A glutamate in an exposed loop, held between a lysine and an arginine of the antibody's heavy chain, marks this site on a bacterial sterol carrier protein of the SCP-2 family. The binder is an antibody Fv. All structures and outcomes here are computational, with each effect on binding predicted by an interface score rather than measured in an experiment.

Target: MEAPPLAQIFAEMEKAFQPDAAAGIDAVFQYNISGDSGGDWNITVKDQTCEIKEGQAESPTTTLKVSFEDFVAMLTGEISGMQAWTSGKLKIEGDLMKSQLLERIFVPPDK

Starting design: VH: EVQLVESGGGLVQPGGSLRLSCAASGFTFEDSIMDWVRQAPGKGLEWVADVDLSDGEEIYNQRFKGRFTLSVDRSKNTLYLQMNSLRAEDTAVYYCARSEPRKRRLDYWGQGTLVTVSS VL: DIQMTQSPSSLSASVGDRVTITCKASQDLFLKLAWYQQKPGKAPKLLIYSTFALYTGVPSRFSGSGSGTDFTLTISSLQPEDFATYYCQQYRSKPKTFGQGTKVEIK

Folding the sequences together gives this model.
Amino acid sequence: MEAPPLAQIFAEMEKAFQPDAAAGIDAVFQYNISGDSGGDWNITVKDQTCEIKEGQAESPTTTLKVSFEDFVAMLTGEISGMQAWTSGKLKIEGDLMKSQLLERIFVPPDK
Amino acid sequence: EVQLVESGGGLVQPGGSLRLSCAASGFTFEDSIMDWVRQAPGKGLEWVADVDLSDGEEIYNQRFKGRFTLSVDRSKNTLYLQMNSLRAEDTAVYYCARSEPRKRRLDYWGQGTLVTVSS
Amino acid sequence: DIQMTQSPSSLSASVGDRVTITCKASQDLFLKLAWYQQKPGKAPKLLIYSTFALYTGVPSRFSGSGSGTDFTLTISSLQPEDFATYYCQQYRSKPKTFGQGTKVEIK
Repeated sequence: MEAPPLAQIFAEMEKAFQPDAAAGIDAVFQYNISGDSGGDWNITVKDQTCEIKEGQAESPTTTLKVSFEDFVAMLTGEISGMQAWTSGKLKIEGDLMKSQLLERIFVPPDK
Repeated sequence: EVQLVESGGGLVQPGGSLRLSCAASGFTFEDSIMDWVRQAPGKGLEWVADVDLSDGEEIYNQRFKGRFTLSVDRSKNTLYLQMNSLRAEDTAVYYCARSEPRKRRLDYWGQGTLVTVSS
Repeated sequence: DIQMTQSPSSLSASVGDRVTITCKASQDLFLKLAWYQQKPGKAPKLLIYSTFALYTGVPSRFSGSGSGTDFTLTISSLQPEDFATYYCQQYRSKPKTFGQGTKVEIK
């Protein structure tokens, strides 16, 4: 039995974590992902490490609300985070400045 | 409606040359990545080359080093593949395909043009 | 170059069957994996991109899954129009590479 799609996706995000880029960051990023394949997942970034858990964090620093399809599109570069936000596909609550760090601290290795 | 129409295939002798054309319509040509992909009879798909029309960057499969060259006529929305020093193993249907910048997956394909390299 | 290996090379199935096709990459693709359908004498058509995403107009009986190097295309209830050859393709890095194909035939 294969893992659910979001578990597979967050495993890929964990591999993309850049500890050097996370220096000085202490934040909890909550994802509320909508649609049939959606779910709630949170990422705690602290001490240049990340911890990814399924569920709703009690007091997230930043909450990102997005459909499953748009989430995958952002991760594979089909749309940028800025494009998703300005078009209304990505909604951000809480600390907007911290949300801008996600693209710097989660960067898939390219070639 | 997006359309990609390949032409210029035909019979050519080994060592010969042929230029394929792909006429594009129904989308913003300059915002696209355009690809050539080939398929030998009864075989699978093989990527040949692409060009990112937003910046002109051309990338080639090294298997075809120096024998195949892309060019573009932007006034006609047409991509070309110049094939030189052709060999029997180059016999294939050649497809033109499109993707938007950044995406790299091929969402529209032409119907292909057959190149036969034979004595 | 990233090598793509599909299995099986061919399979026989009946209308209504659940069909599973696998694709293994020599390197992590970070979800940049597409599936194409090709019928004889026709150009390929995009079915799935980004591992999971259904292309516009593709029936919901098609689905994709996987991560890292291991990927799967599933047809939940095979229909007569689904007898075709299927290709996976990585677009993580160039050269873009395809699996060798899986032919799905009528049993």

Numbering runs sequentially along each chain. Antibody residues are marked heavy or light, and unmarked residues belong to the target. The glutamate is Glu78, and its partners are heavy Lys103 and Arg105. Each step is compared with the reference, the best design so far.

What happens when light p.Leu31Pro and light p.Tyr91Thr are made together?

Result: The design ranks far worse. In the reference, light Leu31 of CDR-L1 rests against Ile9 and Glu12, while light Tyr91 of CDR-L3 only grazes Glu78. The mutant cannot be placed reliably on the target. Proline may distort the loop, or threonine may leave a gap, but the effects cannot be separated.

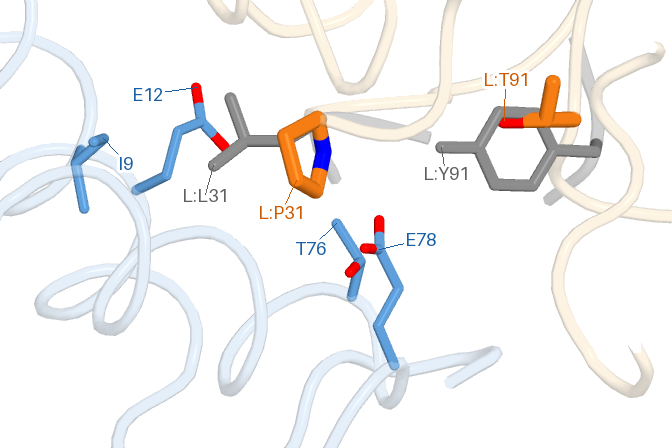
Light p.Leu31Pro and p.Tyr91Thr near Ile9, Glu12, Thr76 and Glu78, with old side chains gray, new ones orange and target residues blue. The close-ups each come from a single predicted structure, whose polar contacts are dashed; the text counts only contacts that most of the models share.

How does light p.Phe30Val fare alongside light p.Tyr91Trp?

Result: Predicted affinity falls steeply. Light Phe30, in CDR-L1, lies against Lys15, Pro108 and Pro109, and the mutant has no dependable docking position. Valine may be too short to cover the prolines, though the bulkier tryptophan could also be responsible.

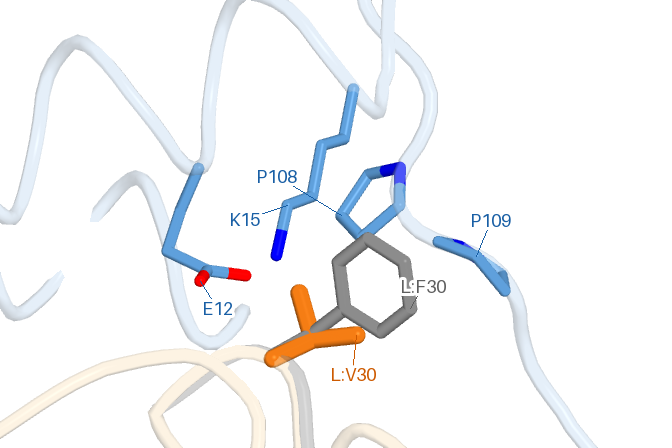
Light p.Phe30Val with Glu12, Lys15, Pro108 and Pro109.

What does light p.Lys32Phe do in CDR-L1?

Result: It ranks better and becomes the reference. The lysine touches Thr76, whereas the ring reaches Pro109 too, suggesting that this spot favors a broad nonpolar face. Light Phe30 gains Glu12 and Leu75, and heavy Arg104 meets Lys111. Some contacts are lost, including a hydrogen bond from light Arg92 to the Pro109 backbone.

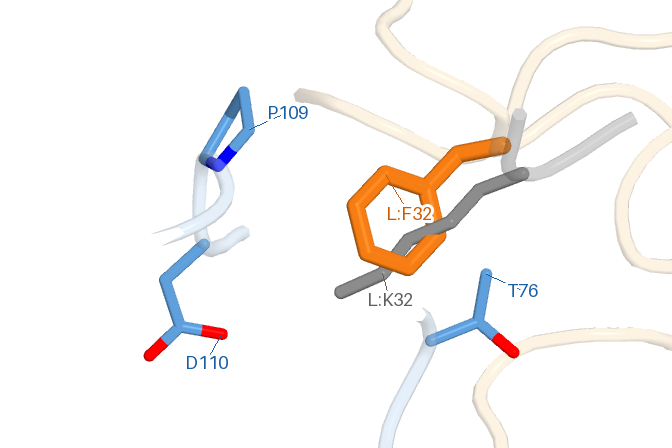
Light p.Lys32Phe with Thr76, Pro109 and Asp110.

What about light p.Phe30Asp on its own?

Result: By the score it is far inferior. The phenylalanine sits among Glu12, Leu75, Pro108 and Pro109, and with aspartate the model finds no convincing complex. A small carboxylate probably covers this largely nonpolar patch poorly, and Glu12 may repel it.

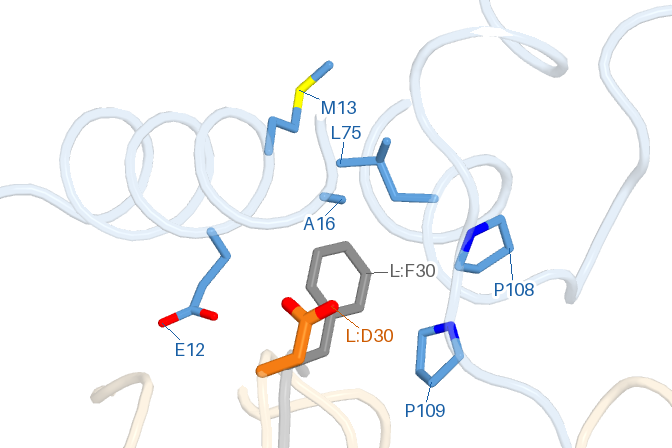
Light p.Phe30Asp amid Glu12, Met13, Leu75, Pro108 and Pro109.

Where do heavy p.Arg104Asn and light p.Tyr49Asn lead?

Result: The pair ranks much worse. Heavy Arg104, in CDR-H3, forms a salt bridge with Asp110 and leans on Lys111, while its replacement makes no lasting contact. At light framework position 49, packing against Glu78 gives way to a hydrogen bond. That bond apparently cannot offset the lost charge and surface, though neither mutation is isolated.

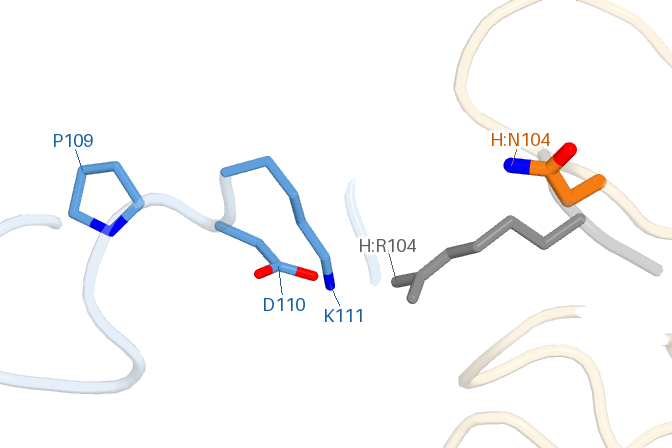
Heavy p.Arg104Asn near Pro109, Asp110 and Lys111.

What is the effect of light p.Phe52Pro in CDR-L2?

Result: Predicted affinity falls sharply. The phenylalanine covers Pro5, Ile9 and Phe68, a hydrophobic patch on the target's helices, but proline reaches only Val72. It probably leaves the patch uncovered and may also strain the loop.

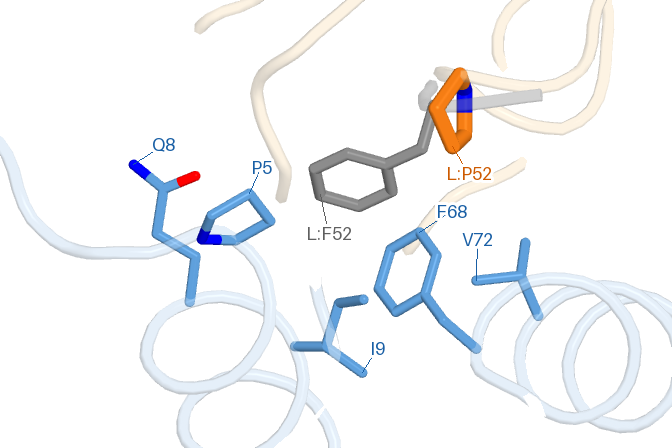
Light p.Phe52Pro with Pro5, Ile9, Phe68 and Val72.

And light p.Phe52Ser at the same position?

Result: This ranks worse. Serine keeps no stable hold on the target, and the antibody shifts. Light Phe30 and Leu31 find new partners, while the light framework loses a backbone hydrogen bond to Gln8 and packing against Glu12. The ring seems to help fix the antibody's position.

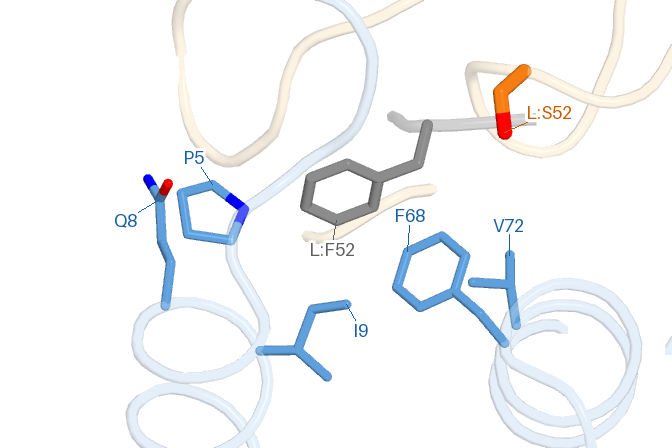
Light p.Phe52Ser with Pro5, Gln8, Ile9 and Phe68.

What follows from light p.Arg92Leu in CDR-L3?

Result: The mutant is superior by the score and is carried forward. Arginine touches Pro109, while leucine touches both Pro109 and Asp110, and light Phe32 also reaches Asp110. A compact nonpolar side chain plausibly fits better against the proline. The gain comes even though heavy Lys103 loses its salt bridge with Glu78.

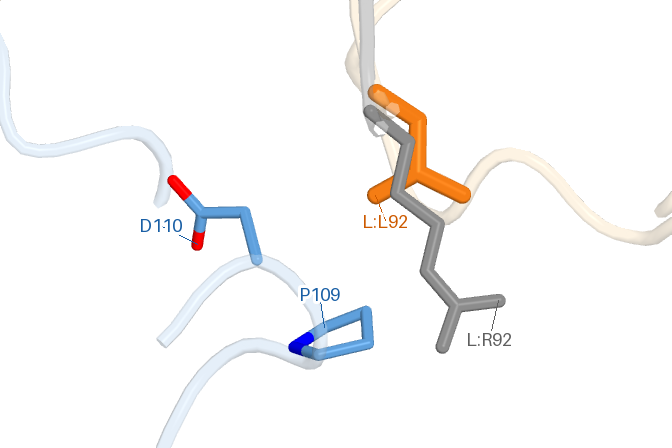
Light p.Arg92Leu beside Pro109 and Asp110.

How does heavy p.Arg102Leu in CDR-H3 compare?

Result: The ranking is essentially unchanged, and the reference stays. Arginine brushes Thr76, Gly77, Glu78 and Gln83, and leucine brushes only Thr76 and Gly77. Such glancing contacts appear to contribute little.

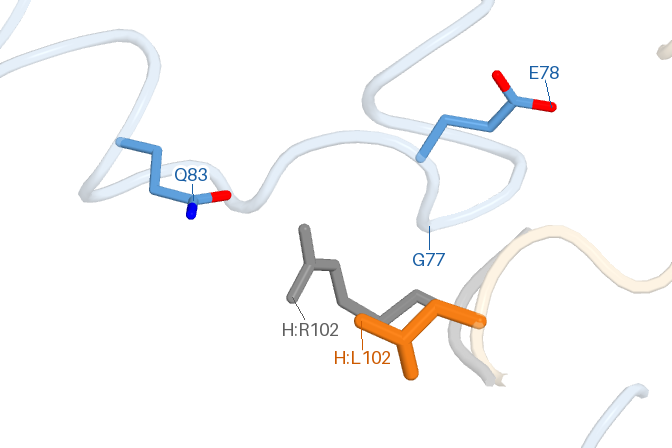
Heavy p.Arg102Leu near Gly77, Glu78 and Gln83.

What if light p.Phe30Leu is combined with light p.Phe52Leu?

Result: The design is greatly inferior by the score. The rings that cover the Pro108 and Phe68 patches are both gone, and no trustworthy arrangement is predicted. Leucine is nonpolar too, so size or flatness probably matters at one or both positions.

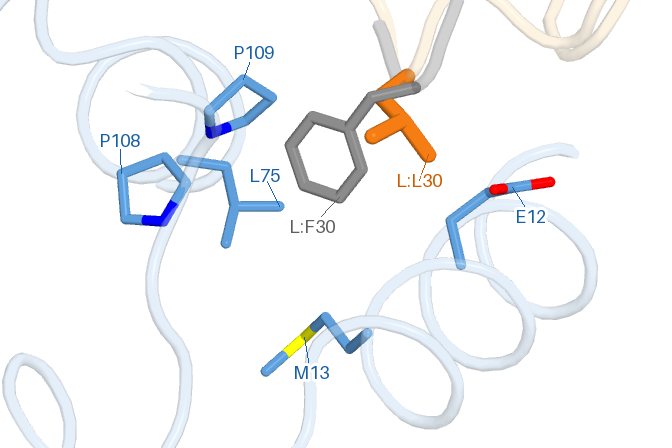
Light p.Phe30Leu with Glu12, Leu75, Pro108 and Pro109.

What does light p.Ser50Leu bring to CDR-L2?

Result: A large fall in predicted affinity. Serine lies against Thr76 and hydrogen-bonds to it. Leucine touches Val72 and Thr76 but cannot make that bond, and light Leu31, Phe32 and Tyr49 each lose a contact. The space seems to suit a small polar group.

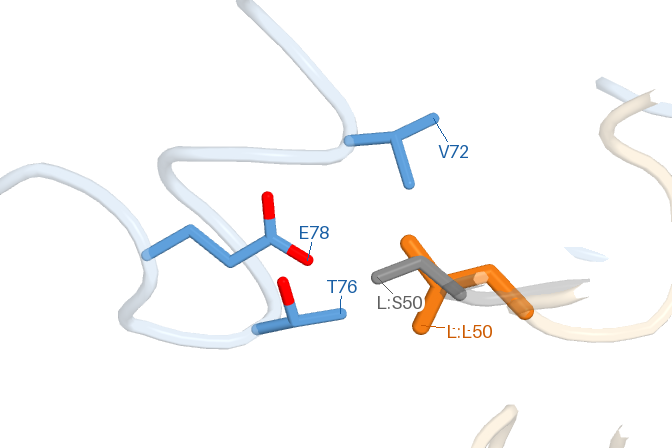
Light p.Ser50Leu with Val72, Thr76 and Glu78.

How does light p.Phe32Leu turn out?

Result: It ranks worse. Leucine keeps Thr76 but loses Asp110, and the hydrogen bond from light Ser50 disappears, although CDR-H3 picks up contacts with Thr76 and Glu78. Since lysine is also inferior here, the ring's breadth may be what spans the gap to the target's C-terminal loop.

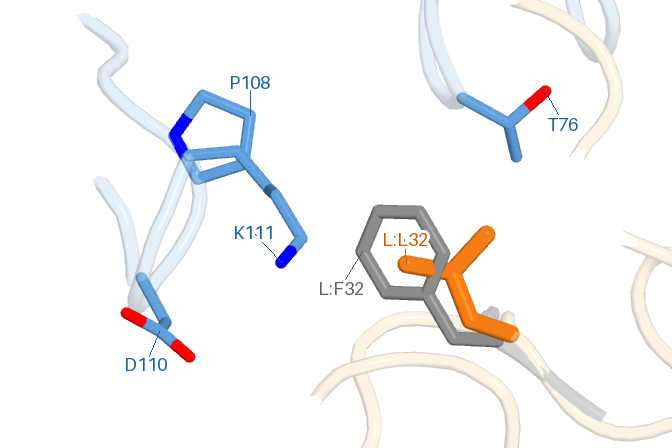
Light p.Phe32Leu with Thr76, Pro108 and Asp110.

What comes of heavy p.Pro101Ile with light p.Ala53Leu?

Result: Predicted affinity rises, and both mutations enter the reference. Heavy position 101, in CDR-H3, has no persistent target contact before or after. In CDR-L2, light Leu53 reaches Glu69, Val72 and Ala73, which alanine does not. This added coverage of the helix is the likelier cause, but an indirect effect of the isoleucine remains possible.

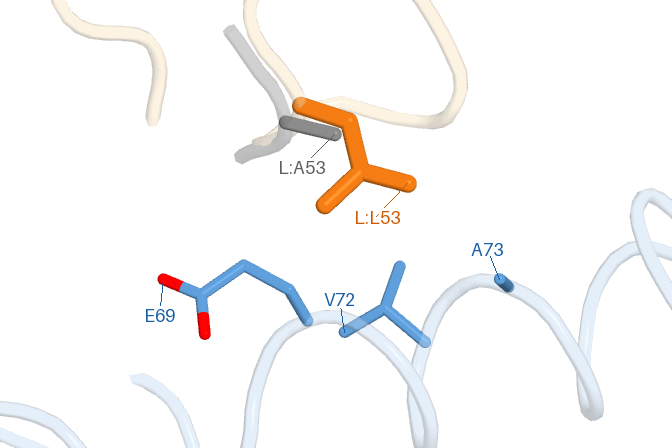
Light p.Ala53Leu with Glu69, Val72 and Ala73.

What about heavy p.Arg102Lys together with light p.Phe52Tyr?

Result: This ranks better, so both are kept. Heavy position 102 gives up a faint touch on Gly77. Light Tyr52 retains Pro5, Ile9 and Phe68 but not Val72. In the framework, light Ser67 gains a hydrogen bond to Gln8, while light Gly68 loses its backbone bond to Glu12. These exchanges do not clearly explain the gain, and neither mutation can be credited alone.

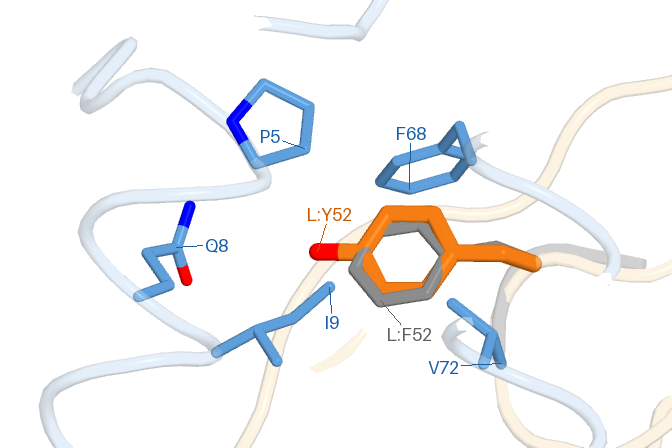
Light p.Phe52Tyr with Pro5, Gln8, Ile9 and Phe68.

What is the effect of heavy p.Arg104Lys?

Result: Predicted affinity holds about level, and the reference stands. By now the arginine has no regular target partner, and lysine merely skims Asp110. Light Phe32 and Leu92 regain Asp110 without evident benefit. Either positive side chain seems to serve here.

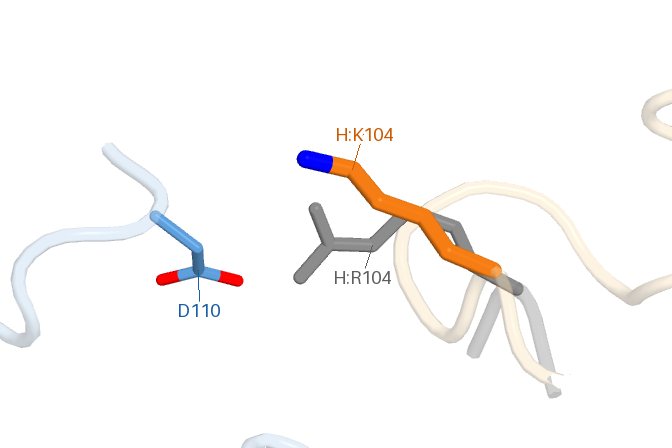
Heavy p.Arg104Lys near Asp110.

How does light p.Asp28Tyr fare in CDR-L1?

Result: By the score it is inferior. Aspartate forms a salt bridge with Lys15, although it lies near the like-charged Glu12. Tyrosine hydrogen-bonds to Glu12 and rests against it and Pro109. The salt bridge appears to be worth more than these additions.

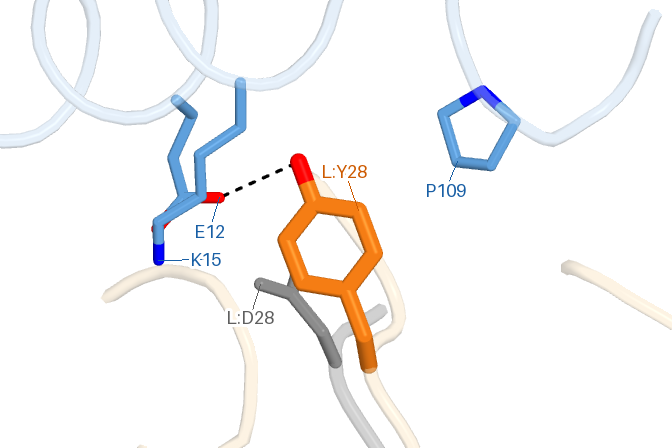
Light p.Asp28Tyr with Glu12, Lys15 and Pro109.

Which design ranks best overall?

It carries heavy p.Pro101Ile and p.Arg102Lys with light p.Lys32Phe, p.Phe52Tyr, p.Ala53Leu and p.Arg92Leu. It ranks far better than the start, and its interface is predicted with confidence.

Final design: VH: EVQLVESGGGLVQPGGSLRLSCAASGFTFEDSIMDWVRQAPGKGLEWVADVDLSDGEEIYNQRFKGRFTLSVDRSKNTLYLQMNSLRAEDTAVYYCARSEIKKRRLDYWGQGTLVTVSS VL: DIQMTQSPSSLSASVGDRVTITCKASQDLFLFLAWYQQKPGKAPKLLIYSTYLLYTGVPSRFSGSGSGTDFTLTISSLQPEDFATYYCQQYLSKPKTFGQGTKVEIK

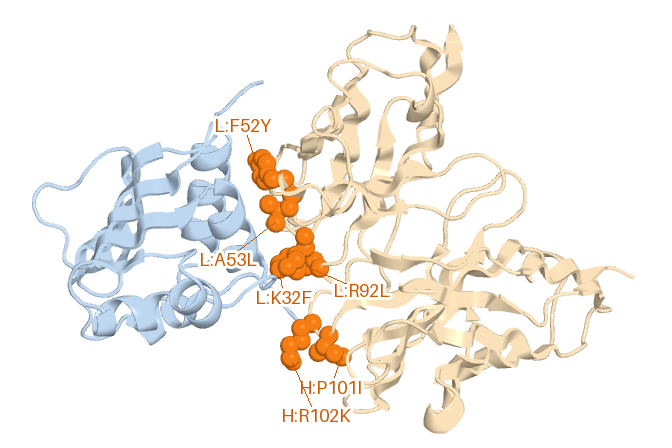
The final complex, with the target pale blue, the binder pale orange and side chains that differ from the start as orange spheres.

What does this target want from a binder?

The predictions favor an interface carried mainly by the light chain, with aromatic rings at light 30 against Leu75, Pro108 and Pro109, at light 32 against Thr76 and the C-terminal loop, and at light 52 over Pro5, Ile9 and Phe68. Leucine suits light 92 beside Pro109, and probably light 53 along Val72 and Ala73.

They also favor a small hydrogen-bonding residue at light 50 for Thr76 and an acidic one at light 28 for Lys15. Heavy Lys103 and Arg105 both pair with Glu78 in the final model, though neither is tested by mutation. The changes to avoid are shrinking the rings, putting negative charge at light 30, crowding light 50 and trading the Lys15 salt bridge for extra packing.